# Mutating a nanobody against a bacterial ABM domain-containing protein

Target sequence: MVGCSQSYVVNGAGYLLQYTSTMSYIVHVTAVVKGDLERIEALINDYRYNCLQNQPGMKSFFVCRSLDQPNVFLYTQVFKDADAHKVHIEGDDPKTFFAKMEAENFHFQGRWMAGQEIDSVPSGHLLN

Starting nanobody: QVQLVESGGGLVQPGRSLRLSCAASGYDNNFIYAAWYRQAPGKQRELVASILIGGSTNYADSVKGRFTISRDNGKNTVYLQMNSLKPEDTAVYYCNVEIRGYWGQGTQVTVSS

This is the structural model for those sequences.
């Protein structure tokens, strides 16, 4: 379990109650493309839709075109944890998307960075 | 700044094996897509195999069952295991990282008796 903060609470009977928060695993991709931009956008939208329908561990998938470079797509994928990201990269949704880009002879240069969401809820505050 | 170094080509007899390697530098994280292409004299460069960061693969019909693409994400390296080599596999093999993005300089594979 990656990015999980552990905290717990003790009730009035002295029992230790434990709850966990999961810090999201977040991926940013800058994708430089070449080809029919409207068709590529449609493929990326299908990819986004399929990911969100098929992967309960994907919390969000945002896609936009760069304001300065129309052949650049920026997308952000938010996973509940690193295991959900692993399920995504090993799954059929990226396979289908890249197979379509390959078959249509489109160019796709994807550079990615990953990070762990900064926890906005302090750990351990429920201990008595 | 992305740089690709291919290795593993050579001259072999039909029926033998070779393993190609392509090491990528200039990435903070591993590349999402990689492929091997080949180009025989007088022919167009053609896709041989591709692989995604998560391990999903695709193969040209002419190499299915004989070639295996694989990757080591910890080393930013992609491999092509070529078994049961035939004279028609003779070509320059090119590593490609990102769909048609970055290309290596190629490694020669020659299969002849």
């Amino acid at each position: 379990m990656v990015g999980c903060s552990q905290s717990y609470v003790v009730n009035g009977a002295g029992y230790l109650l434990q709850y966990t928060s999961t810090m999201s695993y977040i991926v940013h991709v800058t994708a430089v493309v070449k080809g029919d931009l409207e068709r590529i956008e449609a493929l990326i939208n299908d990819y986004r839709y399929n990911c969100l329908q098929n992967q309960p561990g994907m919390k969000s998938f945002f896609v936009c075109r760069s304001l300065d470079q129309p052949n650049v797509f920026l997308y952000t994928q938010v996973f509940k944890d690193a295991d959900a990201h692993k399920v995504h990269i090993e799954g059929d949704d990226p396979k289908t998307f890249f197979a379509k880009m390959e078959a249509e002879n489109f160019h796709f240069q994807g550079r990615w960075m990953a990070g762990q969401e900064i926890d906005s809820v302090p750990s351990g505050h429920l201990l008595n | 700044q992305v740089q690709l170094v291919e290795s593993g080509g050579g001259l072999v007899q039909p029926g033998r094996s070779l393993r190609l390697s392509c090491a990528a530098s200039g990435y903070d994280n591993n590349f999402i897509y990689a492929a091997w292409y080949r180009q025989a004299p007088g022919k167009q460069r053609e896709l041989v195999a591709s692989i995604l960061i998560g391990g999903s693969t695709n193969y040209a019909d002419s190499v299915k069952g004989r070639f295996t693409i694989s990757r080591d994400n910890g080393k930013n390296t992609v491999y092509l295991q070529m078994n049961s080599l035939k004279p028609e596999d003779t070509a320059v093999y090119y590593c490609n990282v990102e769909i048609r993005g970055y290309w290596g300089q190629g490694t020669q594979v020659t299969v002849s008796s």

The site on this ABM domain-containing protein combines a helical face, carrying Lys95, Phe98 and Glu102, with a strand running from His107 to Met113. Numbering is sequential along each chain, not an antibody scheme.

All structures and outcomes here are computed, not measured. Each trial mutates the incumbent, the best binder so far.

## Trial 1: Y27W/G54P/I99K

Q: Weaker or stronger: the binder with Y27W/G54P/I99K?

A: Far weaker, by prediction, with no reliable pose. Binder Ile99 normally rests against target Phe98, Met101 and Phe108. Burying a charged lysine there is plausibly costly, though the other mutations may contribute.

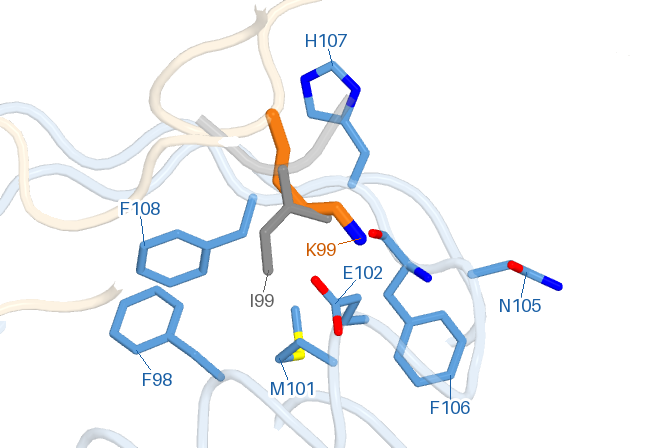
I99K overlaid on the earlier pose, with the old side chain gray, the new one orange, and target Phe98, Met101 and Phe108 blue. These views use one predicted model apiece and draw its polar contacts as dashes; the discussion ignores those that don't recur across predictions.

## Trial 2: Y33K/R100L

Q: How does Y33K/R100L affect the bound state?

A: It is predicted to be greatly destabilised, leaving no trustworthy pose. Binder Tyr33 lies against target Phe98 and hydrogen-bonds to target Glu102, while binder Arg100 bonds to target Asn105. Lysine lacks the ring, and leucine lacks the polar tip.

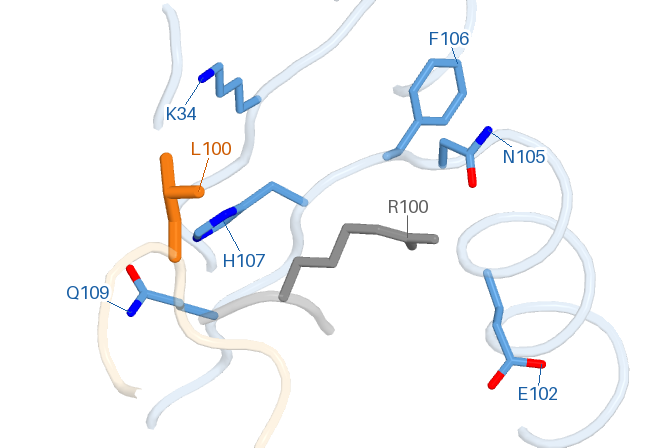
R100L overlaid on the earlier pose, near target Asn105 and His107.

## Trial 3: N29S/I53L/G101T

Q: Is N29S/I53L/G101T something I'd regret ordering?

A: Probably; predicted binding gets far worse. Binder Asn29 and Ile53 both touch target Trp112, and binder Gly101 grazes target His107. Without a credible pose for the variant, the cause stays unclear.

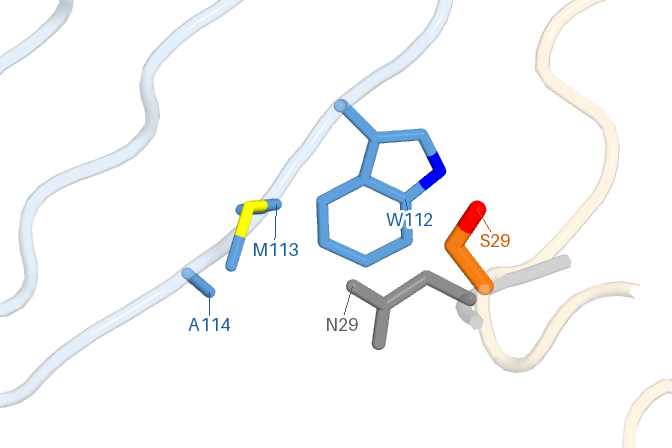
N29S overlaid on the earlier pose, beside target Trp112 and Met113.

## Trial 4: F31P/I53L/I99V

Q: Give me a call on F31P/I53L/I99V: keep, cut, or indifferent?

A: Keep; predicted binding improves greatly, making this the incumbent. Binder Leu53 and Val99 preserve their predecessors' hydrophobic contacts, and binder Glu98 gains a salt bridge to target Arg111. Binder Pro31 makes no lasting contact but may stiffen the CDR1 loop. No single mutation can take the credit.

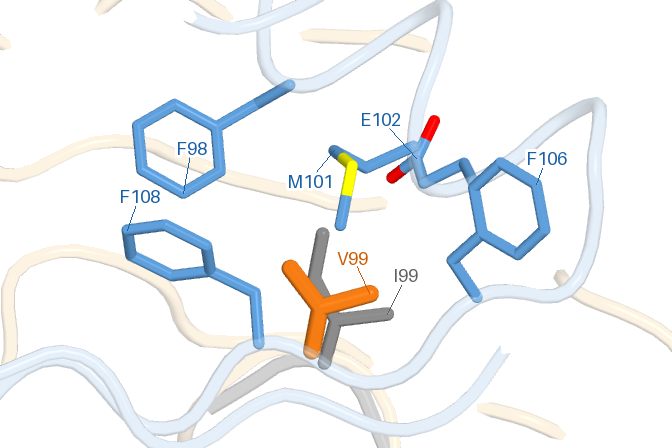
I99V among target Phe98, Met101 and Phe108.

## Trial 5: P31F/N58D

Q: Would you expect P31F/N58D to destabilise the complex?

A: Yes, it is likely much less stable. Binder positions 58 and 50 lose their hydrogen bonds to target Glu102, perhaps because the new aspartate repels it. The salt bridge that arrived alongside binder Pro31 also disappears.

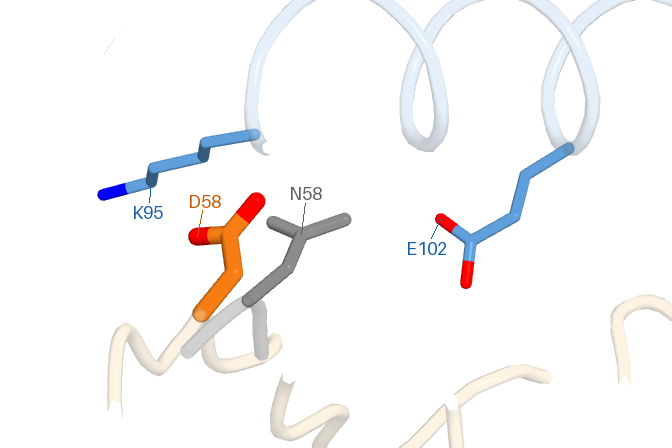
N58D near target Lys95 and Glu102.

## Trial 6: Y33D/G101A

Q: Which binds more tightly, Y33D/G101A or the incumbent?

A: The incumbent, by a wide predicted margin; the variant finds no convincing pose. Binder Asp33 would remove a ring from target Phe98 and put negative charge beside target Glu102. The alanine's share is unknown.

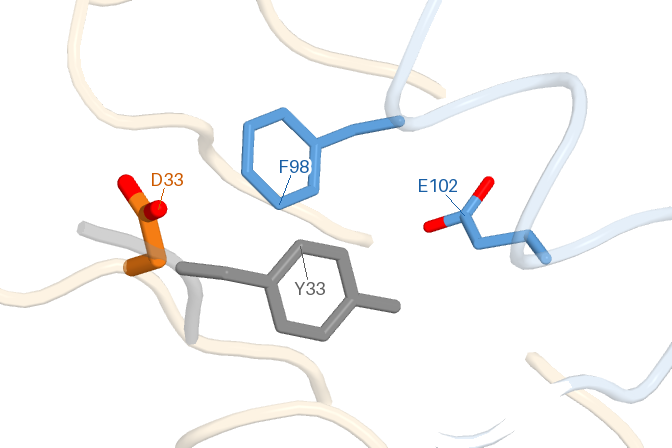
Y33D overlaid on the earlier pose, beside target Phe98 and Glu102.

## Trial 7: E98N/V99H

Q: Is the binder weaker or stronger with E98N/V99H?

A: Much weaker, as modelled, and its placement is uncertain. Neutral asparagine cannot keep the salt bridge to target Arg111. Histidine brings a larger, polar group to the hydrophobic patch around target Phe108.

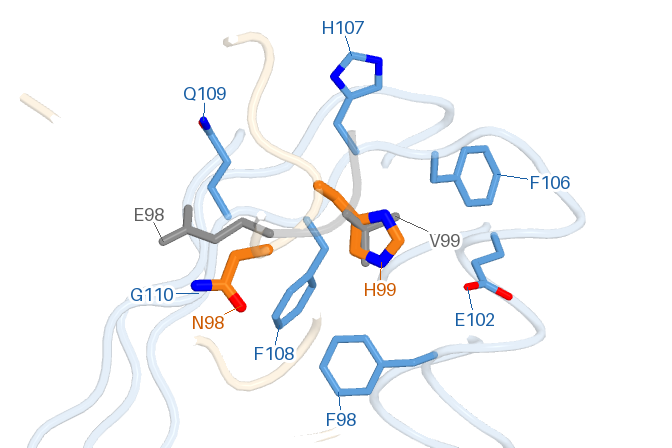
E98N/V99H overlaid on the earlier pose, near target Phe98, Phe108 and Gln109.

## Trial 8: N30P/G101T

Q: How would you characterise the impact of N30P/G101T on the bound state?

A: It is predicted to be stabilised, and both mutations carry forward. Binder Thr101 leans on target Gln109, which glycine only brushed. Binder Pro30 retains the backbone hydrogen bond to target Trp112 and may steady its loop. With I53L and G101T both accepted, trial 3's setback may reflect N29S or that particular combination.

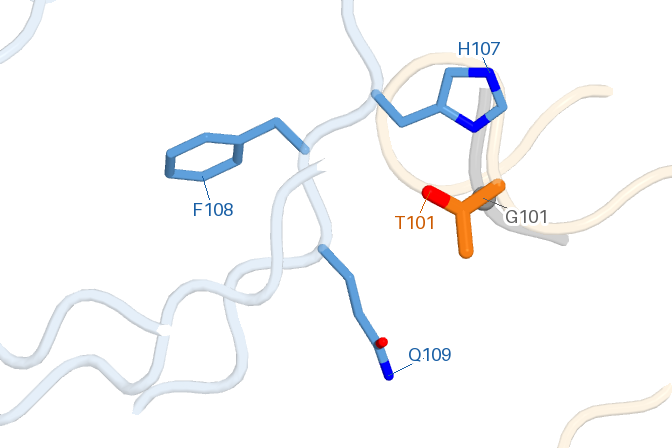
G101T beside target His107, Phe108 and Gln109.

## Trial 9: T57I/Y102F

Q: Would I regret ordering T57I/Y102F, binding-wise?

A: Not really; predicted binding is about the same, so the incumbent stays. Binder Phe102 loses tyrosine's hydrogen bond to target Gln109 but keeps the packing, suggesting the hydroxyl is dispensable. Binder position 57 skims target Lys95 either way.

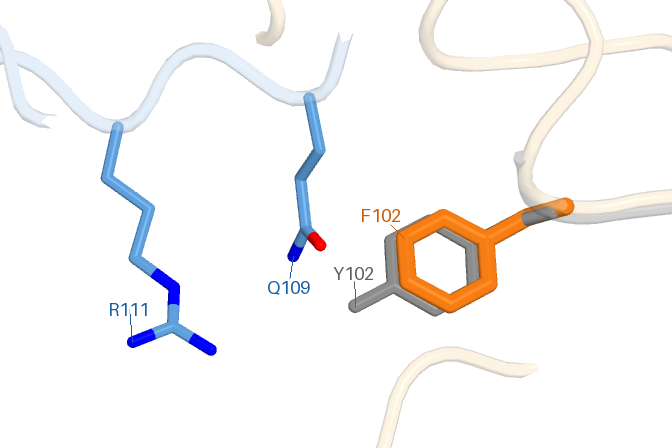
Y102F near target Gln109 and Arg111.

## Trial 10: A34M/R100N

Q: Keep, cut, or indifferent on A34M/R100N?

A: Keep; computed binding improves, giving a new incumbent. Binder Asn100 trades arginine's hydrogen bonds to target Glu102 and Asn105 for one to the backbone of target Phe106. The short amide may fit better here, although binder Met34, with no persistent target contact, could help indirectly.

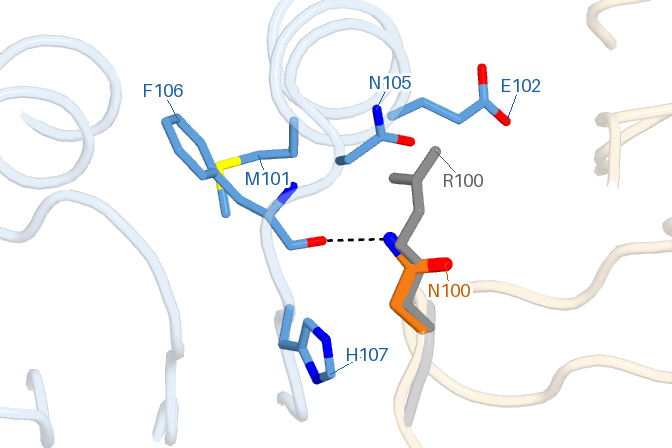
R100N beside target Asn105, Phe106 and His107.

## Trial 11: N29S/Y33R

Q: Should we expect N29S/Y33R to destabilise the complex?

A: Yes, it is likely destabilised. Binder Ser29 keeps asparagine's contacts with target Trp112. Binder Arg33 forms a salt bridge with target Glu102 but leaves target Phe98, and binder Ser50 and Asn58 stop bonding to that glutamate. A charge pair and some new contacts elsewhere apparently fail to compensate.

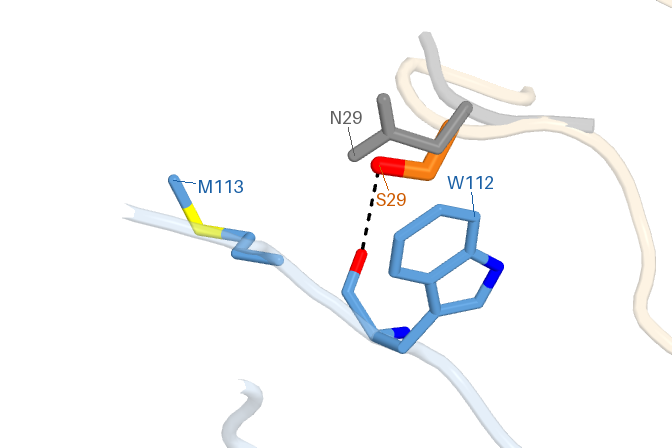
N29S next to target Trp112 and Met113.

## Trial 12: Y27D/E98M

Q: Compare Y27D/E98M with the incumbent: which binds more tightly?

A: The incumbent is predicted to, by far. Target Arg111 loses both binder Tyr27's ring and binder Glu98's charge. The pose shifts, and binder Val99 loses its backbone pairing with target Phe108, suggesting that the original residues help align the binder.

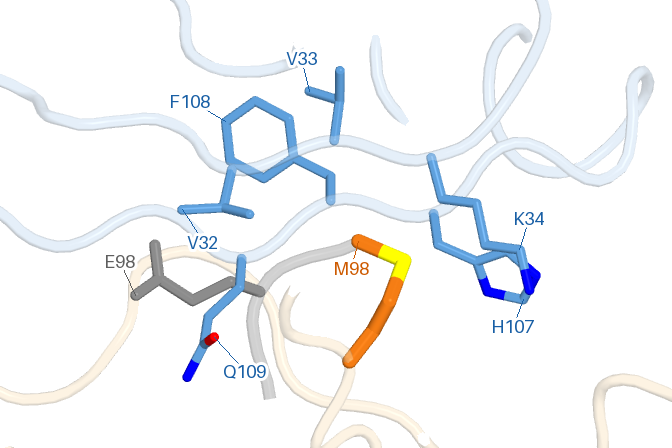
E98M near target Lys34 and Gln109, with the old binder overlaid on the new pose.

## Trial 13: P30D/S50H/V99W

Q: Weaker or stronger with P30D/S50H/V99W?

A: Far weaker in the prediction, with no dependable pose. Tryptophan may overfill valine's space beside target Phe98 and Phe108. Histidine may crowd target Glu102, and losing proline may loosen CDR1.

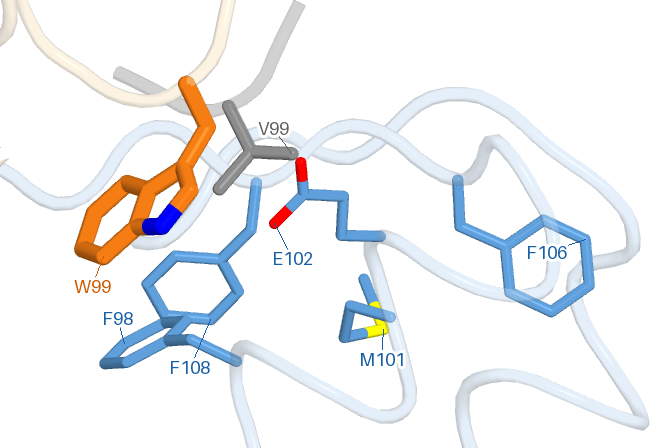
V99W among target Phe98, Met101 and Phe108.

## Trial 14: I32L/L53T/G54Y

Q: What does I32L/L53T/G54Y do to the bound state?

A: The modelled state is strongly destabilised. Binder Leu32 keeps isoleucine's partners, and binder Tyr54 reaches target Ile89. The smaller, polar Thr53 gives up leucine's packing against target Ile89 and Trp112, a plausible but unproven cause.

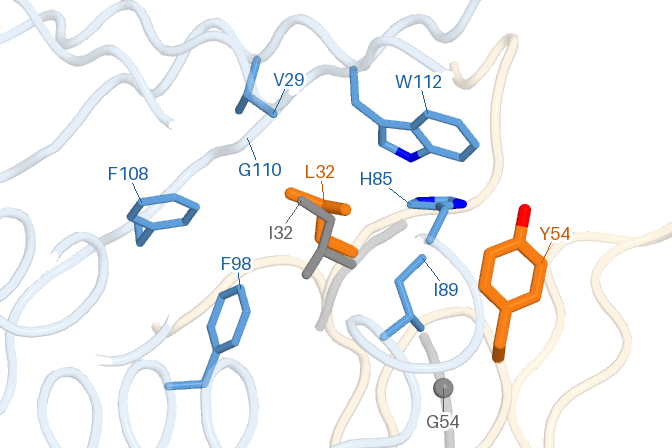
I32L/G54Y with target Ile89, Phe98 and Trp112.

## Trial 15: N29F/G54Y/S56E

Q: Is N29F/G54Y/S56E an order I'd regret?

A: Probably; expected binding falls sharply, and no clear pose emerges. Phenylalanine cannot reproduce binder Asn29's hydrogen bond to the backbone of target Trp112, and tyrosine may strain the loop at binder Gly54. Any attraction between the new glutamate and target Lys95 seems insufficient.

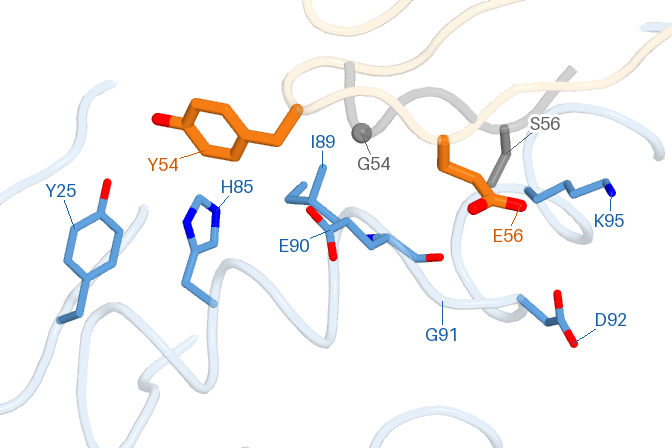
G54Y/S56E overlaid on the earlier pose, near target Ile89, Glu90 and Lys95.

## Trial 16: P30F/L52V

Q: Your call on P30F/L52V: keep, cut, or indifferent?

A: Cut; predicted binding is much worse. Binder Leu52 spans target Pro94, Lys95 and Phe98, whereas the shorter valine reaches only the last. CDR2 gains hydrogen bonds elsewhere, but binder Leu47 and Asn58 lose target Glu102. Binder Phe30 keeps its backbone bond, though without proline's rigidity.

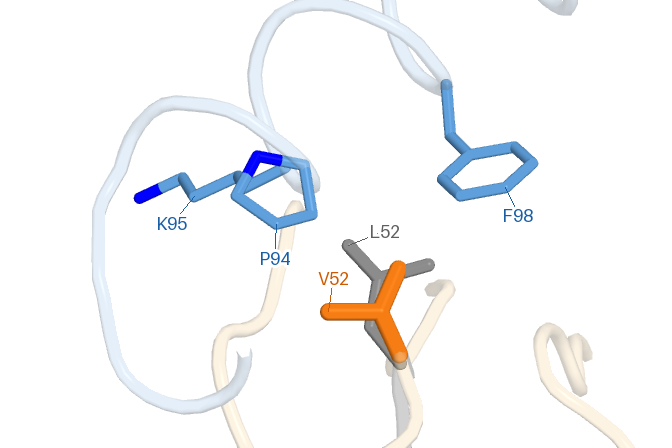
L52V beside target Pro94, Lys95 and Phe98.

## What this target wants

The best design comes from trial 10. It carries N30P/F31P/A34M/I53L/I99V/R100N/G101T and is predicted to bind far better than the start.

Final sequence: QVQLVESGGGLVQPGRSLRLSCAASGYDNPPIYMAWYRQAPGKQRELVASILLGGSTNYADSVKGRFTISRDNGKNTVYLQMNSLKPEDTAVYYCNVEVNTYWGQGTQVTVSS

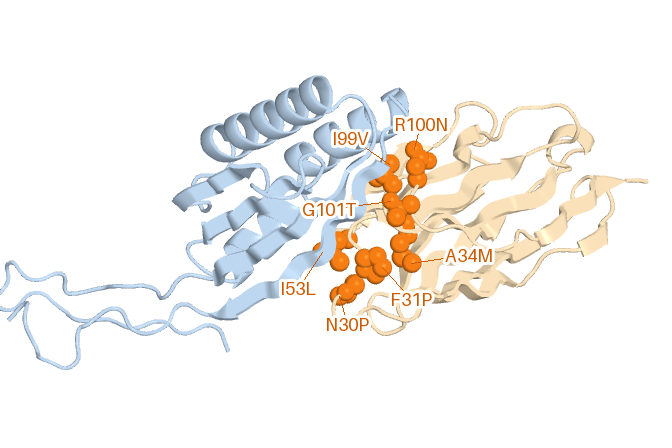
The final complex, with the target pale blue, the binder pale orange and the mutated side chains as orange spheres.

The predictions favor moderately sized aliphatic side chains at binder positions 32, 52, 53 and 99, covering target Ile89, Phe98, Phe108 and Trp112. Around target Glu102, they favor neutral hydrogen-bond donors: binder Tyr33, Ser50 and Asn58.

Along the strand, binder Tyr27's ring and Glu98's charge hold target Arg111, while binder Thr101 and an aromatic residue at 102 cover target Gln109. Binder Asn29, Val99 and Asn100 hydrogen-bond to the target's backbone, and prolines at binder positions 30 and 31 may help hold CDR1 in shape.

The predictions disfavor charge or bulk at binder position 99, charge at 33, an acid at 58, shorter side chains at 52 and 53, and replacing Gly54 or Glu98. Because every trial combines mutations, each of these preferences remains an inference.